# An antibody Fv against dynein light chain

A valine on one helix of the target, dynein light chain from Ochrophyta, sits where three loops of the starting antibody meet, with charged residues nearby. No binding has been measured: every structure and outcome here is a computed prediction.

Target sequence: MAEESTSEEKEVSRKVCLHRVEVPVAIKDAAILAADAAMDKYSTEKDVATDLKRIFDVAYGGTWHCVVGANYGSSITHQTTSLLFFQLDQAHVLIFCSDTPSKC

Starting Fv: VH: EVQLQQSGPELEKPGASVKISCKASGYISRKDVFNWVKQSNGKSLEWIGNIILILNTISYNQKFKGRATLTVDKSSSTAYMQLKSLTSEDSAVYYCARLILGLDDRFYWGQGTTLTVSS VL: DIQMTQSPASLSASVGETVTITCRASKNINDYLAWYQQKQGKSPQLLVYNADDLAEGVPSRFSGSGSGTQFSLKINSLQPEDFGSYYCQHGYGGSLTFGGGTKLEIK

The two are predicted to dock like this:
């Protein structure tokens, strides 16, 4: 993260590839920005995933889950309109809700 | 160190409006959530509303919807709560509270602003 | 909406005793529960966040526990400065919900 101005919000610096977008656009945009920022701040995929999960749980309600990694398979069941799968550079980010979100 | 500094006490008449400020230390980021809370008679805490910056949303407790307006000025690192159509039941201490979302949630309270509404 | 039921509403104890305050959520809130201390005339001060994580500078005689719907704040070896009001709070789902508070008084 840039040290001289840690309070400045920045554009997404990583290359974004969308794979599955089954959330409203506002949630997709927020997730991408939050993921890019988390990857700047944290060095492990676990901490990035935890940061994102907590943001989604608190902001949207329900029970959210997040998986971050370079390569993995997944088979999950999720609530309607609560799945997001995208890539930032080499990192694949899967976010989904197993319970109904209160805000979306 | 002072994390949130609120504006001073307010004395108003019924029907007036008030705007309370809450200056945050440091910069405001998209992980910030600013909440406003009313405390009557030093007892119950009642949520007024919040601004969630990562969502760019403002939400209100139904009791205050239409009367309360929440804003954030990032350039001054200041959150505001305006309350209009005041009644004596609005006499209370009003707090801003800053939640920084993420791995370790951090939650800070301002010192409170006393509002007295009397004829 | 989530309801937070805090008990007891008031509690009298002597210095050196151990006390426990409980908070129950009307539905699962995982570990997204905080505990606050409020001394008369002051703003609430964070004691515990994420159910069991002590805030910076909080003495180790305070401990939080629980997850899901049942949560507790325990104060071991009560000190004179611990008297005041205590609140649980949940911010799950984009709004804040507070327990009704517990007034802890010296016996």
């Amino acid at each position: 993260m840039a040290e001289e101005s840690t309070s400045e919000e920045k554009e997404v610096s990583r290359k974004v590839c969308l794979h599955r977008v089954e959330v409203p656009v506002a949630i997709k945009d927020a997730a991408i920005l939050a993921a890019d920022a988390a990857m700047d701040k944290y060095s492990t995929e676990k901490d990035v995933a935890t940061d994102l999960k907590r943001i989604f749980d608190v902001a949207y309600g329900g029970t959210w889950h997040c998986v971050v990694g370079a390569n993995y398979g997944s088979s999950i069941t999720h609530q309607t309109t609560s799945l997001l799968f995208f890539q930032l550079d080499q990192a694949h980010v899967l976010i989904f809700c197993s319970d109904t979100p209160s805000k979306c | 160190e002072v994390q949130l500094q609120q504006s001073g006490p307010e004395l108003e008449k019924p029907g007036a409006s008030v705007k309370i400020s809450c200056k945050a230390s440091g910069y405001i980021s998209r992980k910030d959530v600013f909440n406003w809370v009313k405390q009557s008679n030093g007892k119950s805490l009642e949520w007024i509303g919040n601004i969630i910056l990562i969502l760019n949303t403002i939400s209100y407790n139904q009791k205050f919807k239409g009367r309360a307006t929440l804003t954030v000025d990032k350039s001054s690192s200041t959150a505001y709560m305006q309350l209009k159509s005041l009644t004596s039941e609005d006499s209370a201490v009003y707090y801003c509270a800053r939640l920084i979302l993420g791995l370790d949630d951090r939650f800070y309270w301002g010192q409170g602003t006393t509002l007295t509404v009397s004829s | 909406d989530i309801q937070m039921t805090q008990s007891p509403a008031s509690l009298s104890a002597s210095v050196g005793e151990t006390v426990t305050i409980t908070c129950r959520a009307s539905k699962n809130i995982n570990d997204y529960l905080a505990w606050y201390q409020q001394k008369q005339g002051k703003s609430p001060q964070l004691l515990v966040y994420n159910a069991d994580d002590l805030a910076e500078g909080v003495p180790s005689r305070f401990s939080g526990s629980g997850s899901g719907t049942q949560f507790s704040l325990k104060i071991n070896s009560l000190q004179p400065e611990d008297f005041g009001s205590y609140y649980c709070q949940h911010g799950y789902g984009g709004s804040l919900t507070f327990g009704g508070g517990t007034k802890l008084e010296i016996k």

Numbering runs sequentially along each chain. Binder residues carry VH or VL, and unprefixed residues belong to the target. Each mutant is made from the running best, initially the starting Fv, and compared with it.

## CDR-L3 and CDR-H3

VL G93 makes a backbone hydrogen bond with V58. Could you tell me whether VL G93->Y loses or gains affinity? It is predicted to lose affinity. The tyrosine packs against G61 and S102 and hydrogen-bonds to S102, but the V58 bond disappears. A bulky ring may keep the loop from lying close to the helix.

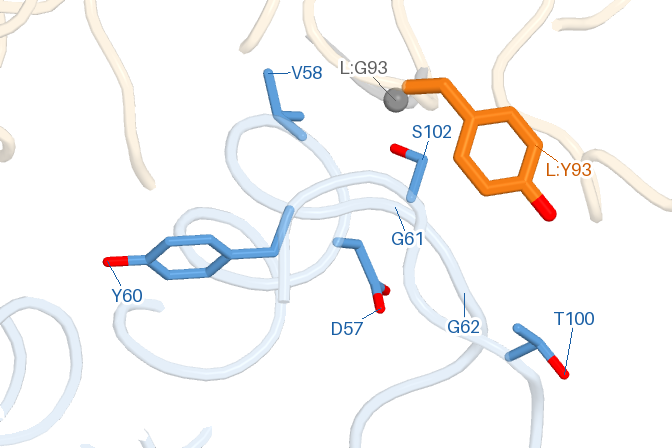
VL G93->Y near V58, G61 and S102, with the old side chain gray, the new one orange and target residues blue. Here and below, any dashes link polar atoms that lie close in one sampled model; only those that persist from model to model count as bonds in the text.

VH L103 rests on Y42, D47 and T50, and its backbone bonds to D51. Is VH L103->V/VL G93->P, which also replaces the glycine bonded to V58, a gain-of-affinity pair? No, it reduces predicted affinity. The model finds no reliable binding position. Valine has less reach and proline lacks a backbone NH, so either could be responsible.

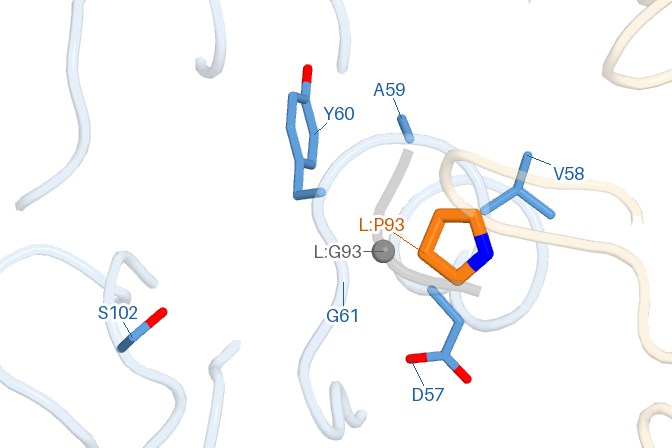
VL G93->P beside D57, V58 and G61.

VH G102 grazes D51, R54 and I55, while VL G94 bonds backbone to backbone with V58. Does VH G102->N/VL G94->D bind the target more tightly? No, predicted binding is far weaker. The complex is too uncertain to read contacts from. One or both glycines may occupy spaces too tight for these side chains.

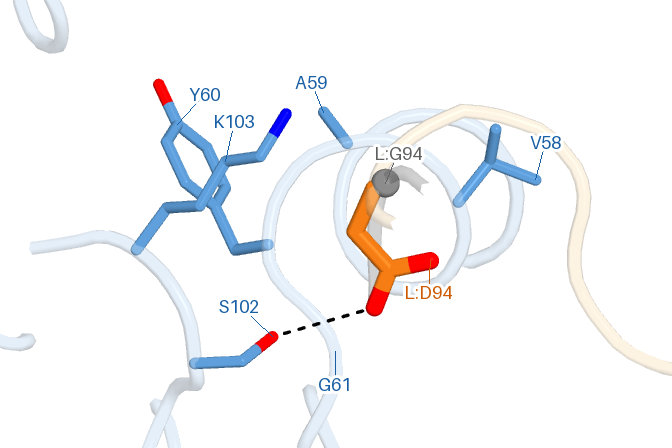
VL G94->D beside V58, A59 and Y60.

## The VH loops along the target's helices

VH R30 only brushes K10 and L33. Does VH R30->E lose or gain affinity? The prediction shows neither gain nor loss. The glutamate makes no lasting target contact, which suggests that charge matters little at this edge.

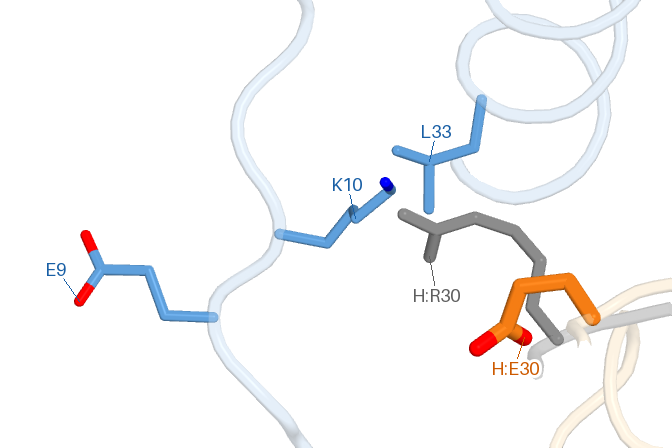
VH R30->E near E9, K10 and L33.

VH I54 packs against A34 and I55. Is VH I54->L a gain-of-affinity substitution? Yes, predicted affinity improves, and this becomes the running best. The leucine settles on A30, while VL Y92 stops packing on D57. Leucine branches farther from the backbone, which may suit the shallow, nonpolar surface around that alanine.

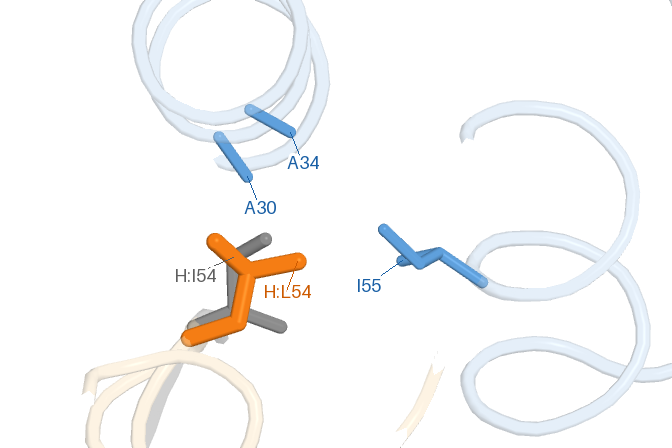
VH I54->L among A30, A34 and I55.

VH L103 now lies against Y42, D47, T50 and D51, keeping its backbone bond to D51. Does VH L103->M bind more tightly than the running best? No, predicted binding is essentially unchanged, so leucine stays. Methionine preserves all these contacts, as might be expected of another long, nonpolar side chain. Elsewhere, a salt bridge from VH R30 to E9 is lost.

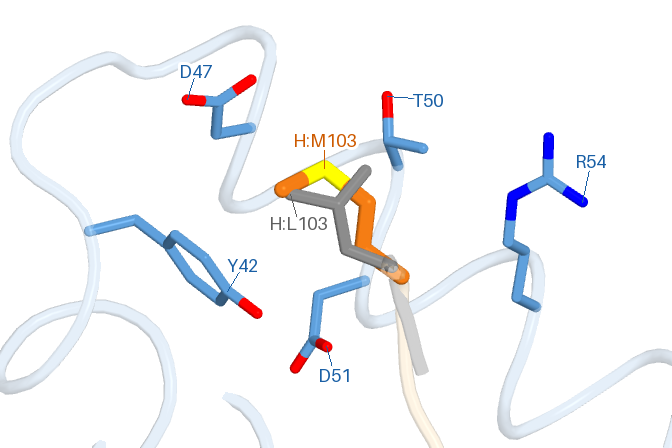
VH L103->M against Y42, D47, T50 and D51.

In the running best, VH R30 has that bridge to E9 and packs on L33. Can you tell me whether VH R30->S loses or gains affinity? Neither, in the prediction, and arginine is retained. Serine merely skims E8 and L33, so the bridge seems to be worth little.

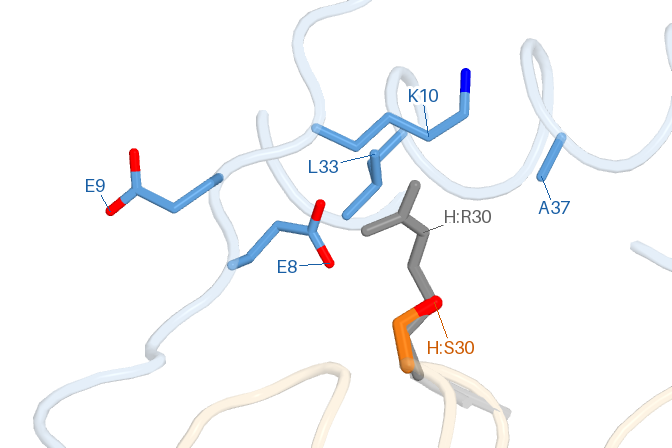
VH R30->S near E8, E9 and L33.

VH G102 lightly contacts D51, R54 and I55, and VH L103 fills the patch formed by Y42, D47, T50 and D51. Does VH G102->K/VH L103->D bring a gain in affinity? No, predicted affinity falls sharply. No dependable docking emerges. Lysine could crowd the helix near R54, and aspartate would face two acidic residues, but their effects cannot be separated.

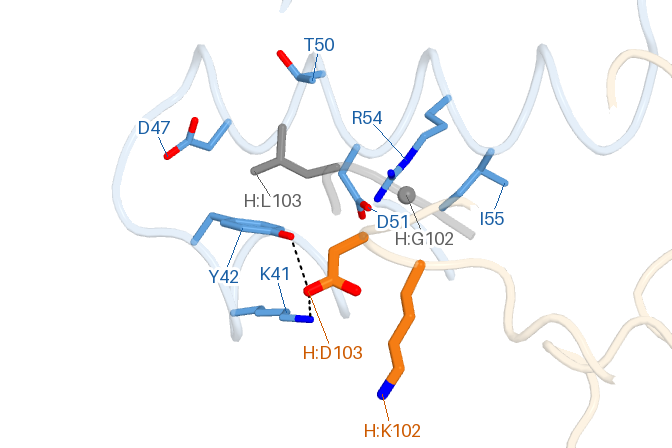
VH G102->K/VH L103->D near D47, D51 and R54.

Does VH L103->E, changing only the leucine on that patch, tighten binding? No, binding is modelled as weaker. The Fv shifts, leaving the glutamate just grazing K41, and the salt bridges from VH K31 to D51 and VH R30 to E9 break. Repulsion from D47 and D51, together with lost nonpolar packing, is a likely cause.

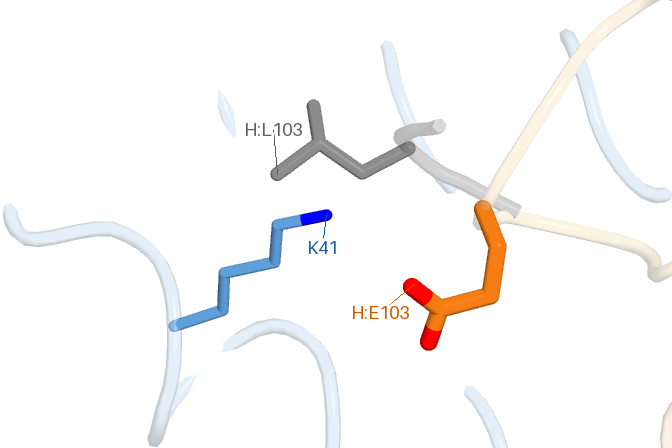
VH L103->E near K41, with the old binder laid onto the new pose.

VH T57 makes glancing contact with K103, and VH L101 packs on I55 and V58. Would VH T57->D/VH L101->I lose or gain affinity? It is predicted to lose a great deal. The model cannot place the Fv with confidence. Isoleucine's earlier branch might fit poorly against the helix, though the new aspartate could equally be at fault.

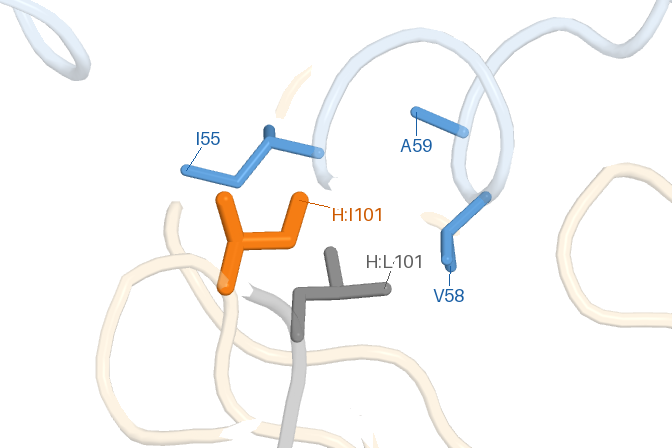
VH L101->I beside I55, V58 and A59.

VH L54 sits on A30. Is VH L54->V a gain-of-affinity substitution? No, it lowers predicted affinity. Valine hardly reaches A30 or I55, and the VH R30 bridge to E9 goes, although VL Y92 regains its packing on D57. Both valine and isoleucine trail leucine here, suggesting that reach and branching matter beyond simple hydrophobicity.

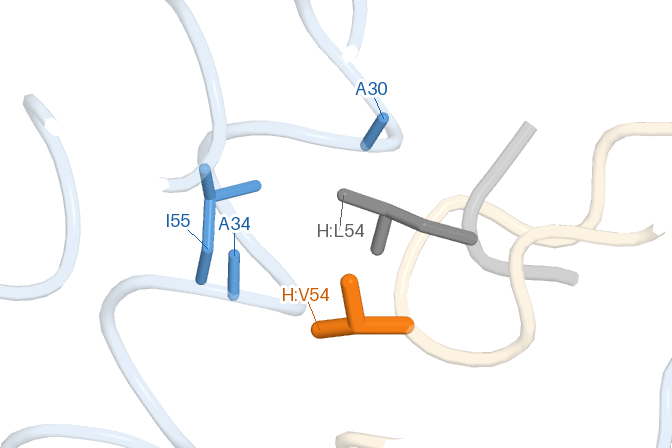
VH L54->V among A30, A34 and I55.

VH F107 has no stable target contact, whereas VH L103 covers the Y42 patch and bonds to D51. Does VH L103->P/VH F107->D bind more tightly? No, weaker binding is predicted. The Fv moves: proline only brushes K41, aspartate stays clear of the target, and VH L54 slides from A30 to L33. Proline cannot donate a backbone hydrogen bond, but losing the phenylalanine might also disturb the loop.

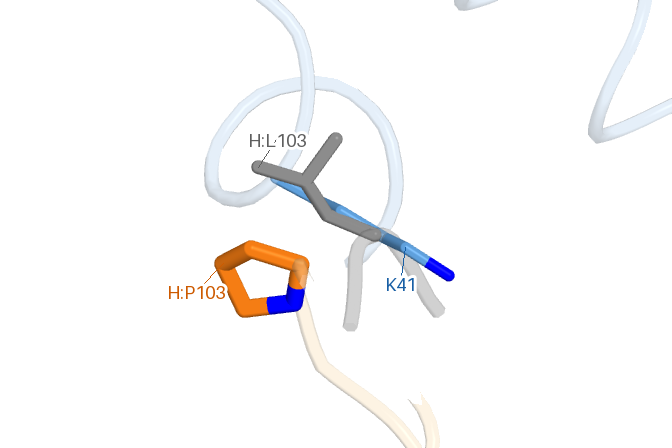
VH L103->P near K41, with the old binder laid onto the new pose.

## Around R54, V58 and Y60

VH D105 forms a salt bridge with R54. Could you say whether VH D105->N loses or gains affinity? It gains predicted affinity and becomes the running best. Asparagine scarcely touches R54, which now pairs with VL D31. VL Y32 gains packing on V58, and VL Y92 on D57. Removing a competing charge may free the arginine and let VL seat more closely.

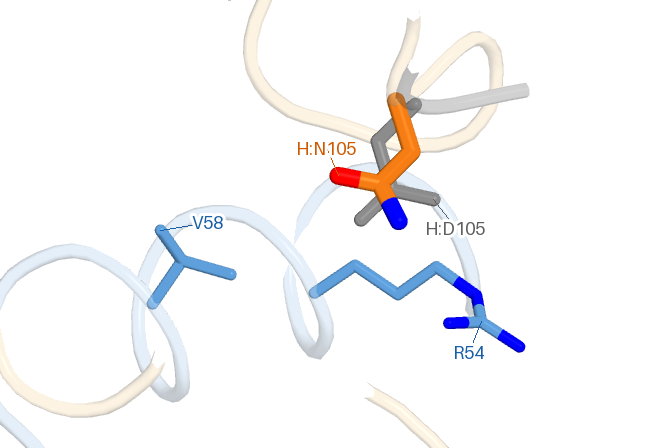
VH D105->N near R54 and V58.

VL G91 just grazes V58, and the VL G93 backbone now bonds to D57, V58 and S102. Is VL G91->F/VL G93->D a gain-of-affinity pair? No, predicted affinity is about the same, and neither substitution is kept. Phenylalanine packs on V58, while aspartate bonds to S102 but loses the backbone bonds to D57 and V58. VL Y32 gains a hydrogen bond to R54, and VH L54 leaves A30. These gains and losses may cancel.

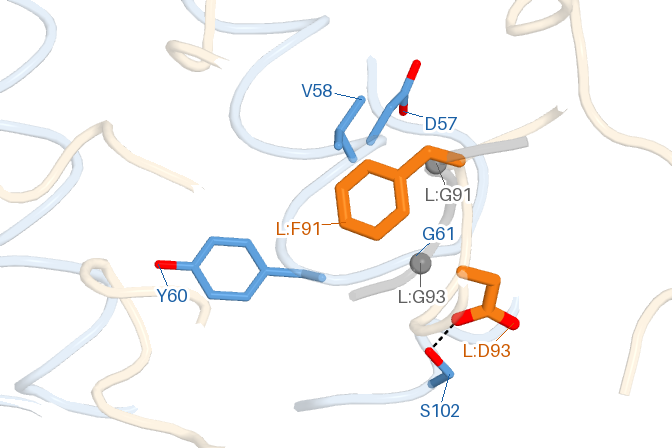
VL G91->F/VL G93->D near D57, V58 and S102.

VH L55 packs against Y60, and VL G91 still only grazes V58. Does VH L55->I/VL G91->F bind the target more tightly than the running best? Yes, tighter binding is predicted, and both substitutions are kept. Isoleucine holds the Y60 contact and phenylalanine packs on V58, this time with the VL G93 bonds to D57 and V58 intact. Extra nonpolar cover for V58 is a plausible reason, but neither substitution is tested alone.

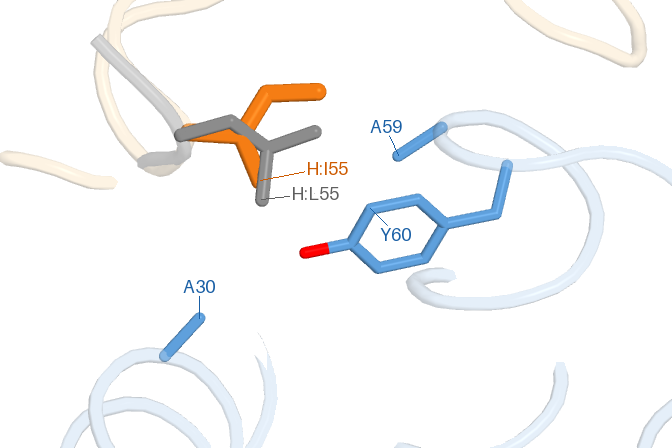
VH L55->I near A30, A59 and Y60.

## The resulting complex

The best design overall carries VH I54->L/VH L55->I/VH D105->N/VL G91->F. It is predicted to bind far better than the starting Fv, and its interface is modelled with confidence.

Final Fv: VH: EVQLQQSGPELEKPGASVKISCKASGYISRKDVFNWVKQSNGKSLEWIGNIILLINTISYNQKFKGRATLTVDKSSSTAYMQLKSLTSEDSAVYYCARLILGLDNRFYWGQGTTLTVSS VL: DIQMTQSPASLSASVGETVTITCRASKNINDYLAWYQQKQGKSPQLLVYNADDLAEGVPSRFSGSGSGTQFSLKINSLQPEDFGSYYCQHFYGGSLTFGGGTKLEIK

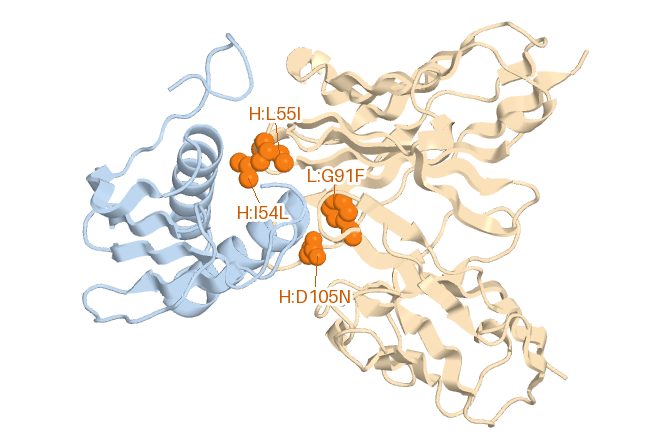
The whole final complex, with the target pale blue, the binder pale orange and the side chains that differ from the start as orange spheres.

## What this target wants from a binder

The predictions favor nonpolar and aromatic cover around V58, supplied by VH L101, VL Y32 and VL F91. Beside it, VL G93 and VL G94 provide backbone hydrogen bonds, and VL Y92 lies over D57 and G61. Leucine is preferred at VH 54, against A30, while an aliphatic side chain at VH 55 meets Y60.

VH 103 needs a long, uncharged side chain, leucine or methionine, for the patch around Y42 and D51. The favored charge pairs are VH K31 with D51 and VL D31 with R54, with neutral asparagine at VH 105. VH 30 tolerates quite different side chains.

The predictions argue against an acid at VH 103, valine at VH 54 and tyrosine at VL 93. Proline at VH 103 or VL 93, and replacements of VH T57, VH L101, VH G102, VH F107 or VL G94, also call for caution, though these fare poorly only as members of pairs.